Recognition of a Cohnella peptidase by a minibinder

The target is a putative papain-like cysteine peptidase from Cohnella: MRLADIKGDYDGIFSLGWLCLTAIQLERNGLRPFAGPIDFVASYTLPDISRFLRNRGEGFMERGHLRFEHTFGGTHHLVKETAYNVISNHDFFAHQNDPVNLEMYAYVKTKYDRQRARLLERAANGKRLLFVRCGGTFDEVKELRDTLDEFVSHDYNLLHVSETSTKTLKETDWPLARVCSVELPGDHESVWNGNHDYWSYMLSDICYRELD

The starting design is a 64-residue minibinder: MFKITDEQMKKIEKDLEKLKKKLKKSKKSGGSSSSSKKKLFFLAALMLYFFLYFLSKGYTFDDD

Predicted structure:
Amino acid sequence: MRLADIKGDYDGIFSLGWLCLTAIQLERNGLRPFAGPIDFVASYTLPDISRFLRNRGEGFMERGHLRFEHTFGGTHHLVKETAYNVISNHDFFAHQNDPVNLEMYAYVKTKYDRQRARLLERAANGKRLLFVRCGGTFDEVKELRDTLDEFVSHDYNLLHVSETSTKTLKETDWPLARVCSVELPGDHESVWNGNHDYWSYMLSDICYRELD
Amino acid sequence: MFKITDEQMKKIEKDLEKLKKKLKKSKKSGGSSSSSKKKLFFLAALMLYFFLYFLSKGYTFDDD
Repeated sequence: MRLADIKGDYDGIFSLGWLCLTAIQLERNGLRPFAGPIDFVASYTLPDISRFLRNRGEGFMERGHLRFEHTFGGTHHLVKETAYNVISNHDFFAHQNDPVNLEMYAYVKTKYDRQRARLLERAANGKRLLFVRCGGTFDEVKELRDTLDEFVSHDYNLLHVSETSTKTLKETDWPLARVCSVELPGDHESVWNGNHDYWSYMLSDICYRELD
Repeated sequence: MFKITDEQMKKIEKDLEKLKKKLKKSKKSGGSSSSSKKKLFFLAALMLYFFLYFLSKGYTFDDD
């Protein structure tokens, strides 16, 4: 699919990672109507996200799956979620939580459960959904698309963004139904700062709207 | 909205530079599971830095 093919109205828009970049760019463009459970966790392997969707997020952020890793900047604990191999990096403030006890666990779990429930509700009942993913190989994105075909009850599209050596935005011709794949400049400055206009271009004429 | 001080941001930047140096050393030592854990950890810390950076620019990220 081309960028022109994914334009129009959606009644759900979700980031599928890989880092918080995707969620940030959706927010910057006014296209983050809901918080999703993947928005602000560090997830490197796309197959683990596909497994999350197949399992409907079962076991995500359960207490027995949480392992303290490090306290960063004296402000935040980095906590690994071992069921899906993600890191929570902003949920557990160091001034509120002992690394062993994680006193705010119940609040954090309730938040992730609410976000998961919203994703599942939209997947079951949404008329047209947009999923956005940065990263993943062709074969990994093919697995994700096959997973989304089973996960979503109605219509959807997947916007996939690769960070490559390209100097400008480049649409690709990946032979995957429902997938629009785009390359953006992948150097560190471009990824976090310089690509804002490319993201606005990719997301232009996409709107969140409740649909009947 | 979370507010982070300039001093906290500087401390985070300093910790990121330390981890970047450790990751570079691990790559020269070979591909151990310790190296993979350090890469994951560095990227999670970098994500936290940019999350806090965007908060400092006035962005808000609703949990709902």

The structures described here are models, and every gain, loss or neutral result is a computed estimate rather than a measurement.

The binder has two helices and an acidic tail. Its first helix lies against a target strand around Phe72. Its second crosses a largely hydrophobic surface, placing binder Met47 among target Leu19, Cys20, Phe40, Val41, Ala42 and Asn89, with target Trp18, Tyr44, His188 and Trp192 along the flank. The tail reaches a basic region that includes target Arg28, Arg32, Lys111 and Arg114. Each round edits the binder and is compared with the working design, the best one up to that point.

Round 1 makes Phe50→Gly/Phe51→Tyr in the second helix, for a predicted gain. Binder Phe50 packs against target His188 and Trp192, whereas glycine only grazes Trp192, which now meets binder Phe54. Tyrosine at 51 keeps the old ring's contacts with target Phe40 and His90. Removing bulk may let the helix settle better, although neither edit is tested alone. Both are carried forward.

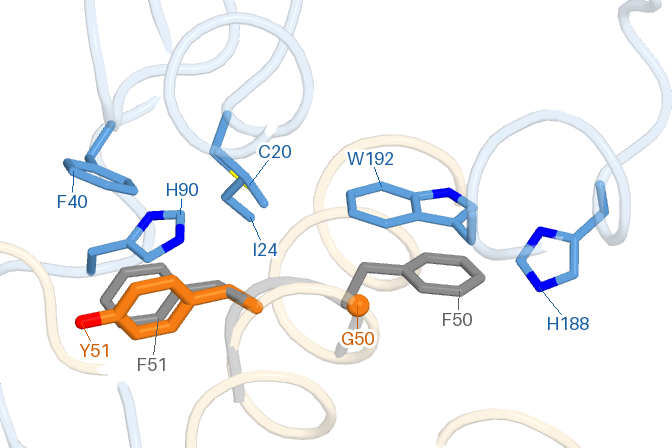
Phe50→Gly/Phe51→Tyr, with old side chains in gray, new ones in orange, and target residues including Phe40, His90, His188 and Trp192 in blue. Here and below, any dashes link polar atoms that lie close in one sampled model; the text follows the consensus of the predictions, so the two can differ.

Round 2 tries Leu16→Asn/Tyr59→Phe, and predicted affinity falls sharply. In the working design, Leu16 of the first helix rests on target Phe72, and Tyr59 of the tail brushes target Arg28. The variant cannot be placed reliably, so its contacts are unknown. A polar amide may be a poor substitute for leucine against an aromatic ring, but the lost hydroxyl at 59 could also matter. The pair is dropped.

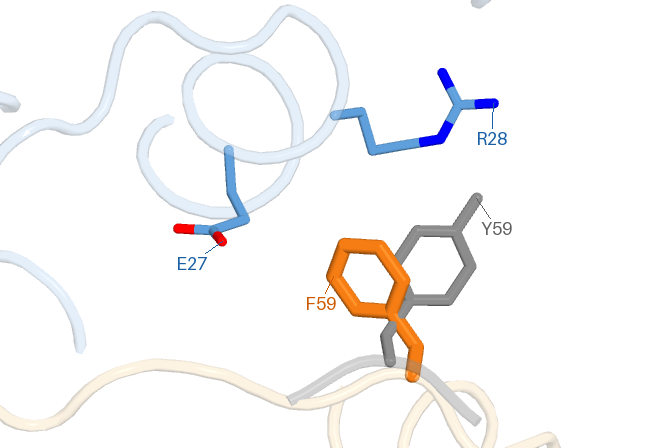
Tyr59→Phe beside target Glu27 and Arg28.

Round 3, Lys37→Arg, leaves predicted affinity essentially unchanged. Neither basic side chain makes a lasting contact with the target from this second-helix position, and binder Asp15 loses its packing on target Gly73 at no evident cost. The working design keeps lysine.

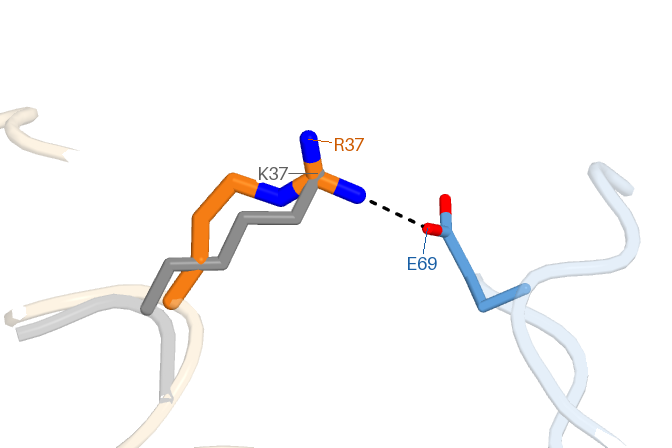
Lys37→Arg with target Glu69.

Round 4 combines Leu48→Tyr/Gly50→Val/Phe54→Met and is far inferior by the score. Along the second helix, Leu48 sits among target Phe72, His76 and His90, Gly50 lies just within reach of target Trp192, and Phe54 covers target Ile24 and Trp192. No dependable model of the new complex emerges. Crowding by the larger residues at 48 and 50 is plausible, but the three effects cannot be separated, and none of the edits is kept.

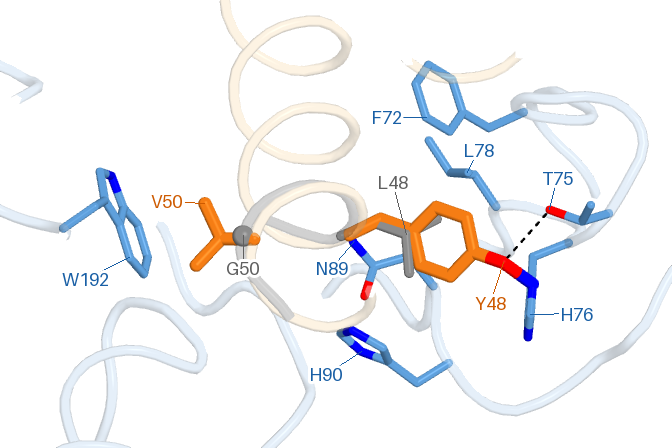
Leu48→Tyr/Gly50→Val among target Phe72, His76, His90 and Trp192.

In round 5, Leu43→His/Met47→Lys brings a large predicted loss. Binder Leu43 lies against target Trp18 and Tyr44, while Met47 fills the central site around target Leu19, Cys20 and Phe40. The variant's position on the target is uncertain. Burying a lysine charge would probably be costly, as might setting a more polar side chain against the aromatic pair. Both edits are discarded.

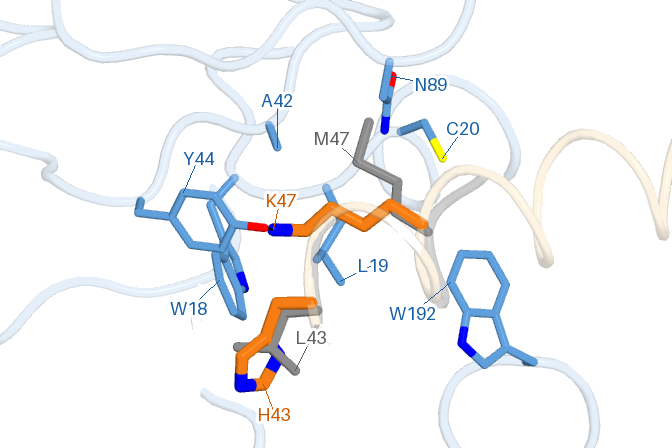
Leu43→His/Met47→Lys with target Trp18, Leu19, Cys20, Tyr44 and Asn89.

Round 6 introduces Lys11→Leu/Met47→His, and predicted affinity falls. In the first helix, Lys11 touches target Gly73, but leucine finds no regular partner. Histidine at 47 forms hydrogen bonds to target Asn89 and the Cys20 backbone while giving up methionine's packing on target Trp18, Phe40 and Val41. A rigid ring may fit this site poorly despite the new bonds, though the edit at 11 may contribute. The working design stands.

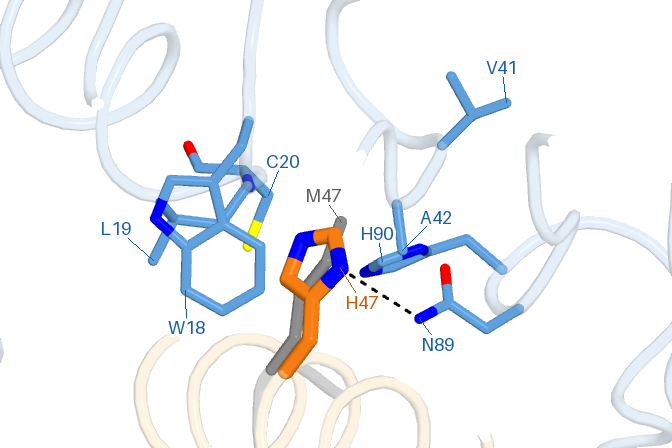
Met47→His among target Trp18, Leu19, Cys20, Asn89 and His90.

Round 7, Leu43→Phe/Tyr59→Ile, is inferior by the score. The edits disturb the leucine that faces target Trp18 and Tyr44 and the tyrosine that skims target Arg28, and the resulting model is too uncertain to show new contacts. Phenylalanine may be too bulky at 43, and isoleucine offers arginine no polar partner. Neither is retained.

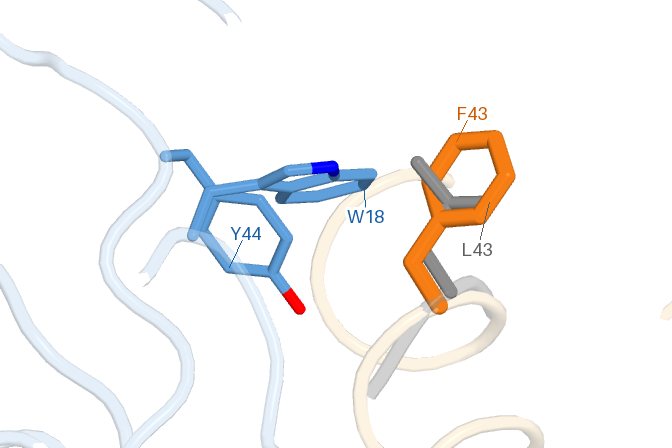
Leu43→Phe beside target Trp18 and Tyr44.

With Leu19→Ala/Asp64→His, round 8 gives a predicted loss. Leu19 of the first helix contacts target Phe72. The binder's terminal Asp64 forms a salt bridge with target Arg114 and, through its backbone, hydrogen bonds with target Ala35 and Arg118. The variant has no trustworthy placement, but reduced hydrophobic packing or removal of the acidic side chain could each explain the loss. The edits are set aside.

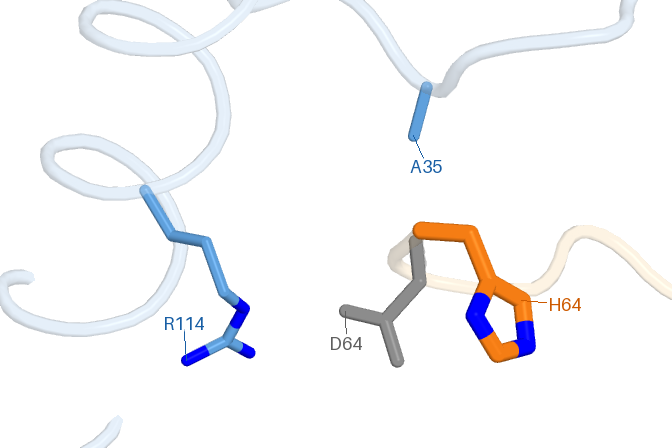
Asp64→His near target Ala35 and Arg114.

Round 9 makes the single edit Phe41→Ile, and predicted affinity rises. From the second helix, phenylalanine packs against target His70 and Leu78, whereas isoleucine meets Glu69 and His70. Target His70 also gains a hydrogen bond from binder Asp15 and packing from binder Leu19, while binder Lys11 and Leu52 lose touch with target Gly73 and His76, respectively. The smaller side chain seems to give the first helix better access to His70. Ile41 joins the working design.

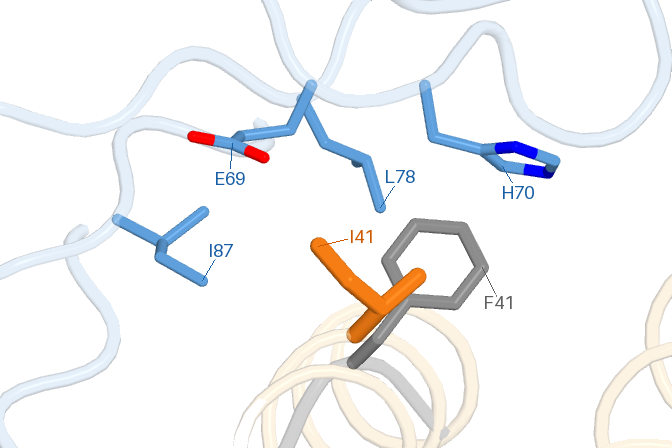
Phe41→Ile with target Glu69, His70, Leu78 and Ile87.

Round 10, Phe54→Leu, is superior by the score. Leucine keeps the contacts with target Ile24 and Trp192 but no longer reaches His196. Elsewhere, binder Lys39, Leu48 and Asp63 pick up target Tyr44, Asn89 and Phe40, respectively, as binder Ile41, Tyr59 and Phe61 ease away from target His70, Arg28 and Glu27. This suggests a small reseating of the binder, with no single contact explaining the result. Leu54 is kept.

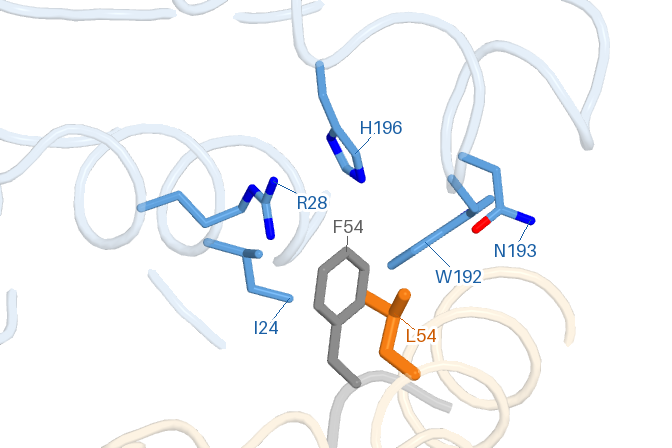
Phe54→Leu near target Ile24, Trp192 and His196.

Round 11 applies Leu40→Ala/Met47→Ser to the second helix and yields a predicted gain. Alanine at 40 still touches target Tyr44. Serine at 47 exchanges methionine's extensive packing for glancing contact with target Leu19, Cys20, Asn89 and Trp192. The contacts do not explain the gain, though a small neutral residue may be easier to accommodate here than lysine or histidine. Both edits go forward.

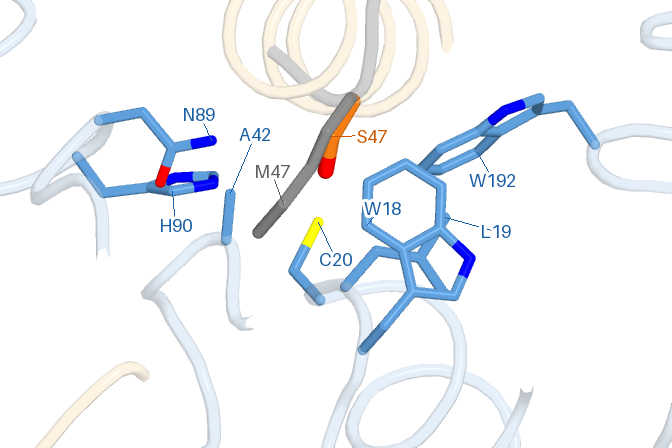
Met47→Ser among target Leu19, Cys20, Asn89 and Trp192.

In round 12, Phe2→Leu is neutral by the score. Near the binder's amino terminus, phenylalanine rests on target Phe93, whereas leucine merely brushes target His76. The aromatic contact appears dispensable, but the edit offers no advantage and is not adopted.

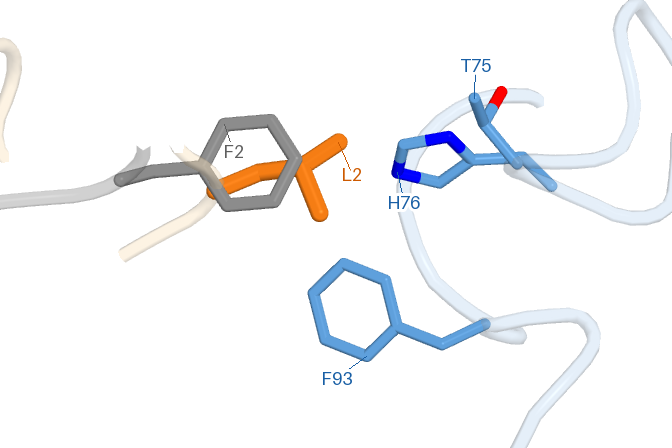
Phe2→Leu with target Thr75, His76 and Phe93.

Round 13 joins Ile12→Tyr/Lys37→Arg/Tyr59→Glu, and predicted affinity rises. Tyrosine at 12 preserves the first helix's packing on target Phe72, Gly73 and Thr75 and adds a hydrogen bond to Thr75. Glutamate at 59 turns a marginal contact with target Arg28 into a salt bridge. Binder Lys37 by now pairs with target Glu69, and arginine keeps that bridge while approaching the like charge of target Arg67. Binder Ser47 also gains packing on target Trp18 and Leu19, and binder Leu52 on target Phe72. Since Lys37→Arg alone is neutral in round 3, the new polar bonds at 12 and 59 are the likelier causes, though neither is isolated. All three edits enter the working design.

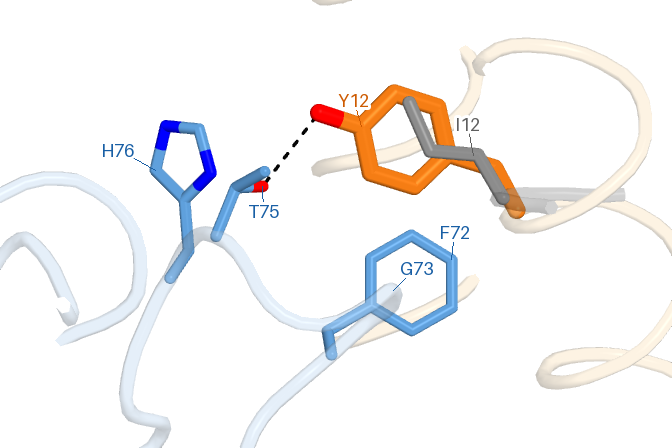
Ile12→Tyr beside target Phe72, Gly73, Thr75 and His76.

Round 14, Asp62→Asn, produces no appreciable predicted change. The amide removes a like-charge encounter with target Glu27, and the binder's backbone still bonds to target Glu27 and Arg32. Further along the tail, Asp64 gains a salt bridge with target Arg118, while packing on target Phe40 and Lys111 lapses. Position 62 may act mainly through its backbone. Aspartate stays.

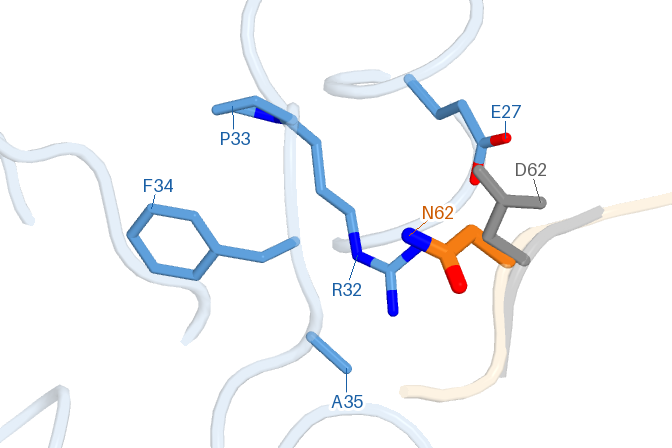
Asp62→Asn near target Glu27, Arg32 and Ala35.

Round 15 tests Asp15→Glu/Leu46→Val/Asp64→Glu, and predicted affinity holds about level. Glutamate at 15 maintains the hydrogen bonds to target His70 and the Gly73 backbone. Glutamate at 64 keeps the bridge to target Arg114 and adds hydrogen bonds, including one to target Tyr107. Valine at 46 gives up target His188 and scarcely reaches Trp192, and binder Leu16 leaves target Phe72. The longer acids seem tolerated, although opposing effects could be cancelling. The working design is unchanged.

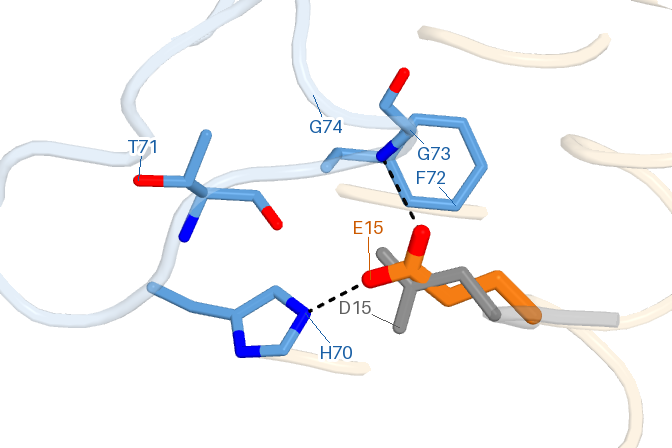
Asp15→Glu alongside target His70, Phe72 and Gly73.

In round 16, Ser29→Lys makes no clear difference to the score. Neither residue engages the target steadily from this part of the first helix, which probably accounts for the result. Serine is retained.

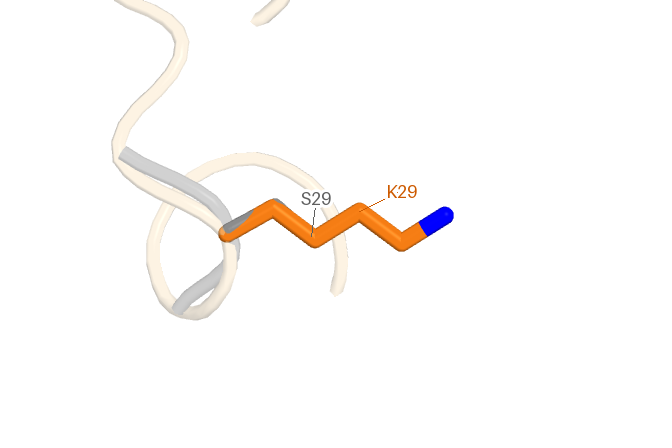
Ser29→Lys, with no target residue close enough to be drawn.

Round 17 makes Tyr12→Asn/Gly50→Leu, for a predicted loss. Asparagine at 12 still meets target Phe72 but loses the packing on Gly73 and Thr75 and the hydrogen bond to Thr75. Leucine at 50 gains packing on target Leu21 and Trp192, while binder Ser47 parts from target Trp18. Bulk at 50 may hold the helix away, in keeping with rounds 1 and 4, but the loss of tyrosine could suffice. The pair is rejected.

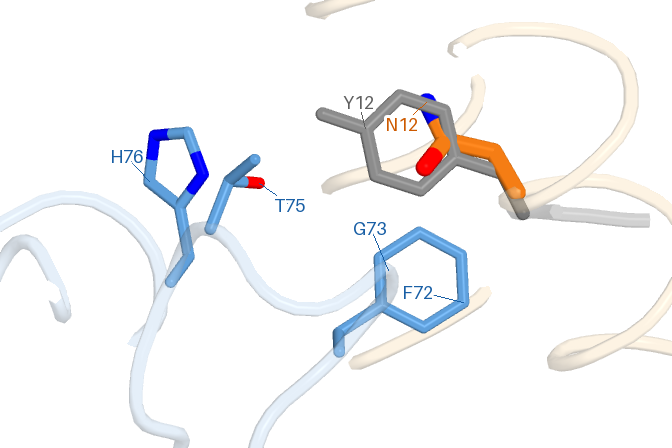
Tyr12→Asn beside target Phe72, Gly73, Thr75 and His76.

The best design overall is that of round 13, which is far superior to the start by the score. It carries Ile12→Tyr/Lys37→Arg/Leu40→Ala/Phe41→Ile/Met47→Ser/Phe50→Gly/Phe51→Tyr/Phe54→Leu/Tyr59→Glu, and its interface is predicted with confidence.

Its sequence is: MFKITDEQMKKYEKDLEKLKKKLKKSKKSGGSSSSSRKKAIFLAALSLYGYLYLLSKGETFDDD

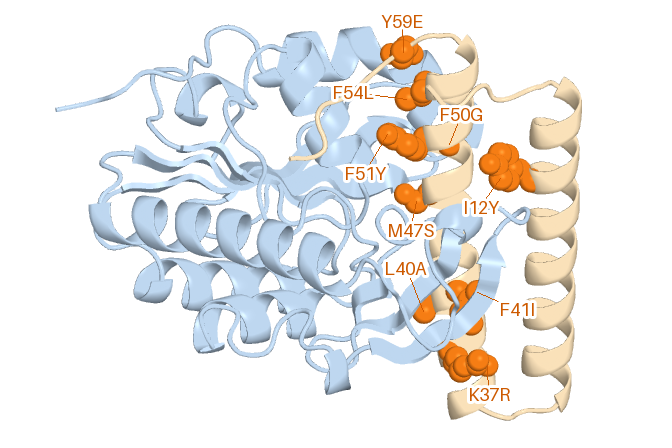
The whole final complex, with the target in pale blue, the binder in pale orange, and side chains that differ from the start as orange spheres.

Against this target, the predictions favor a binder that surrounds target Phe72 with hydrophobic side chains, here binder Tyr12, Leu16, Ala45, Leu48, Tyr49 and Leu52. They also favor hydrogen bonds at the edge of that patch, from Tyr12 to target Thr75 and from an acid at binder position 15 to target His70 and Gly73. Along the second helix they favor modest bulk: isoleucine at 41 and leucine at 54 each outperform phenylalanine, and alanine at 40, serine at 47 and glycine at 50 belong to favorable combinations. Larger binder residues remain where Leu43 meets target Trp18 and Tyr44 and where Tyr51 meets target Phe40, His90 and Trp192. The favored tail sets Phe61 against target Ile24 and offers acids at 59 and 64 to target Arg28 and Arg114.

The predictions disfavor lysine or histidine at binder position 47, histidine or phenylalanine at 43, added bulk at 48 or 50, asparagine at 12 or 16, alanine at 19, a purely hydrophobic residue at 59, and histidine at 64. Each of these cautions comes from combined edits, so it is less certain than the predicted preferences at 41 and 54.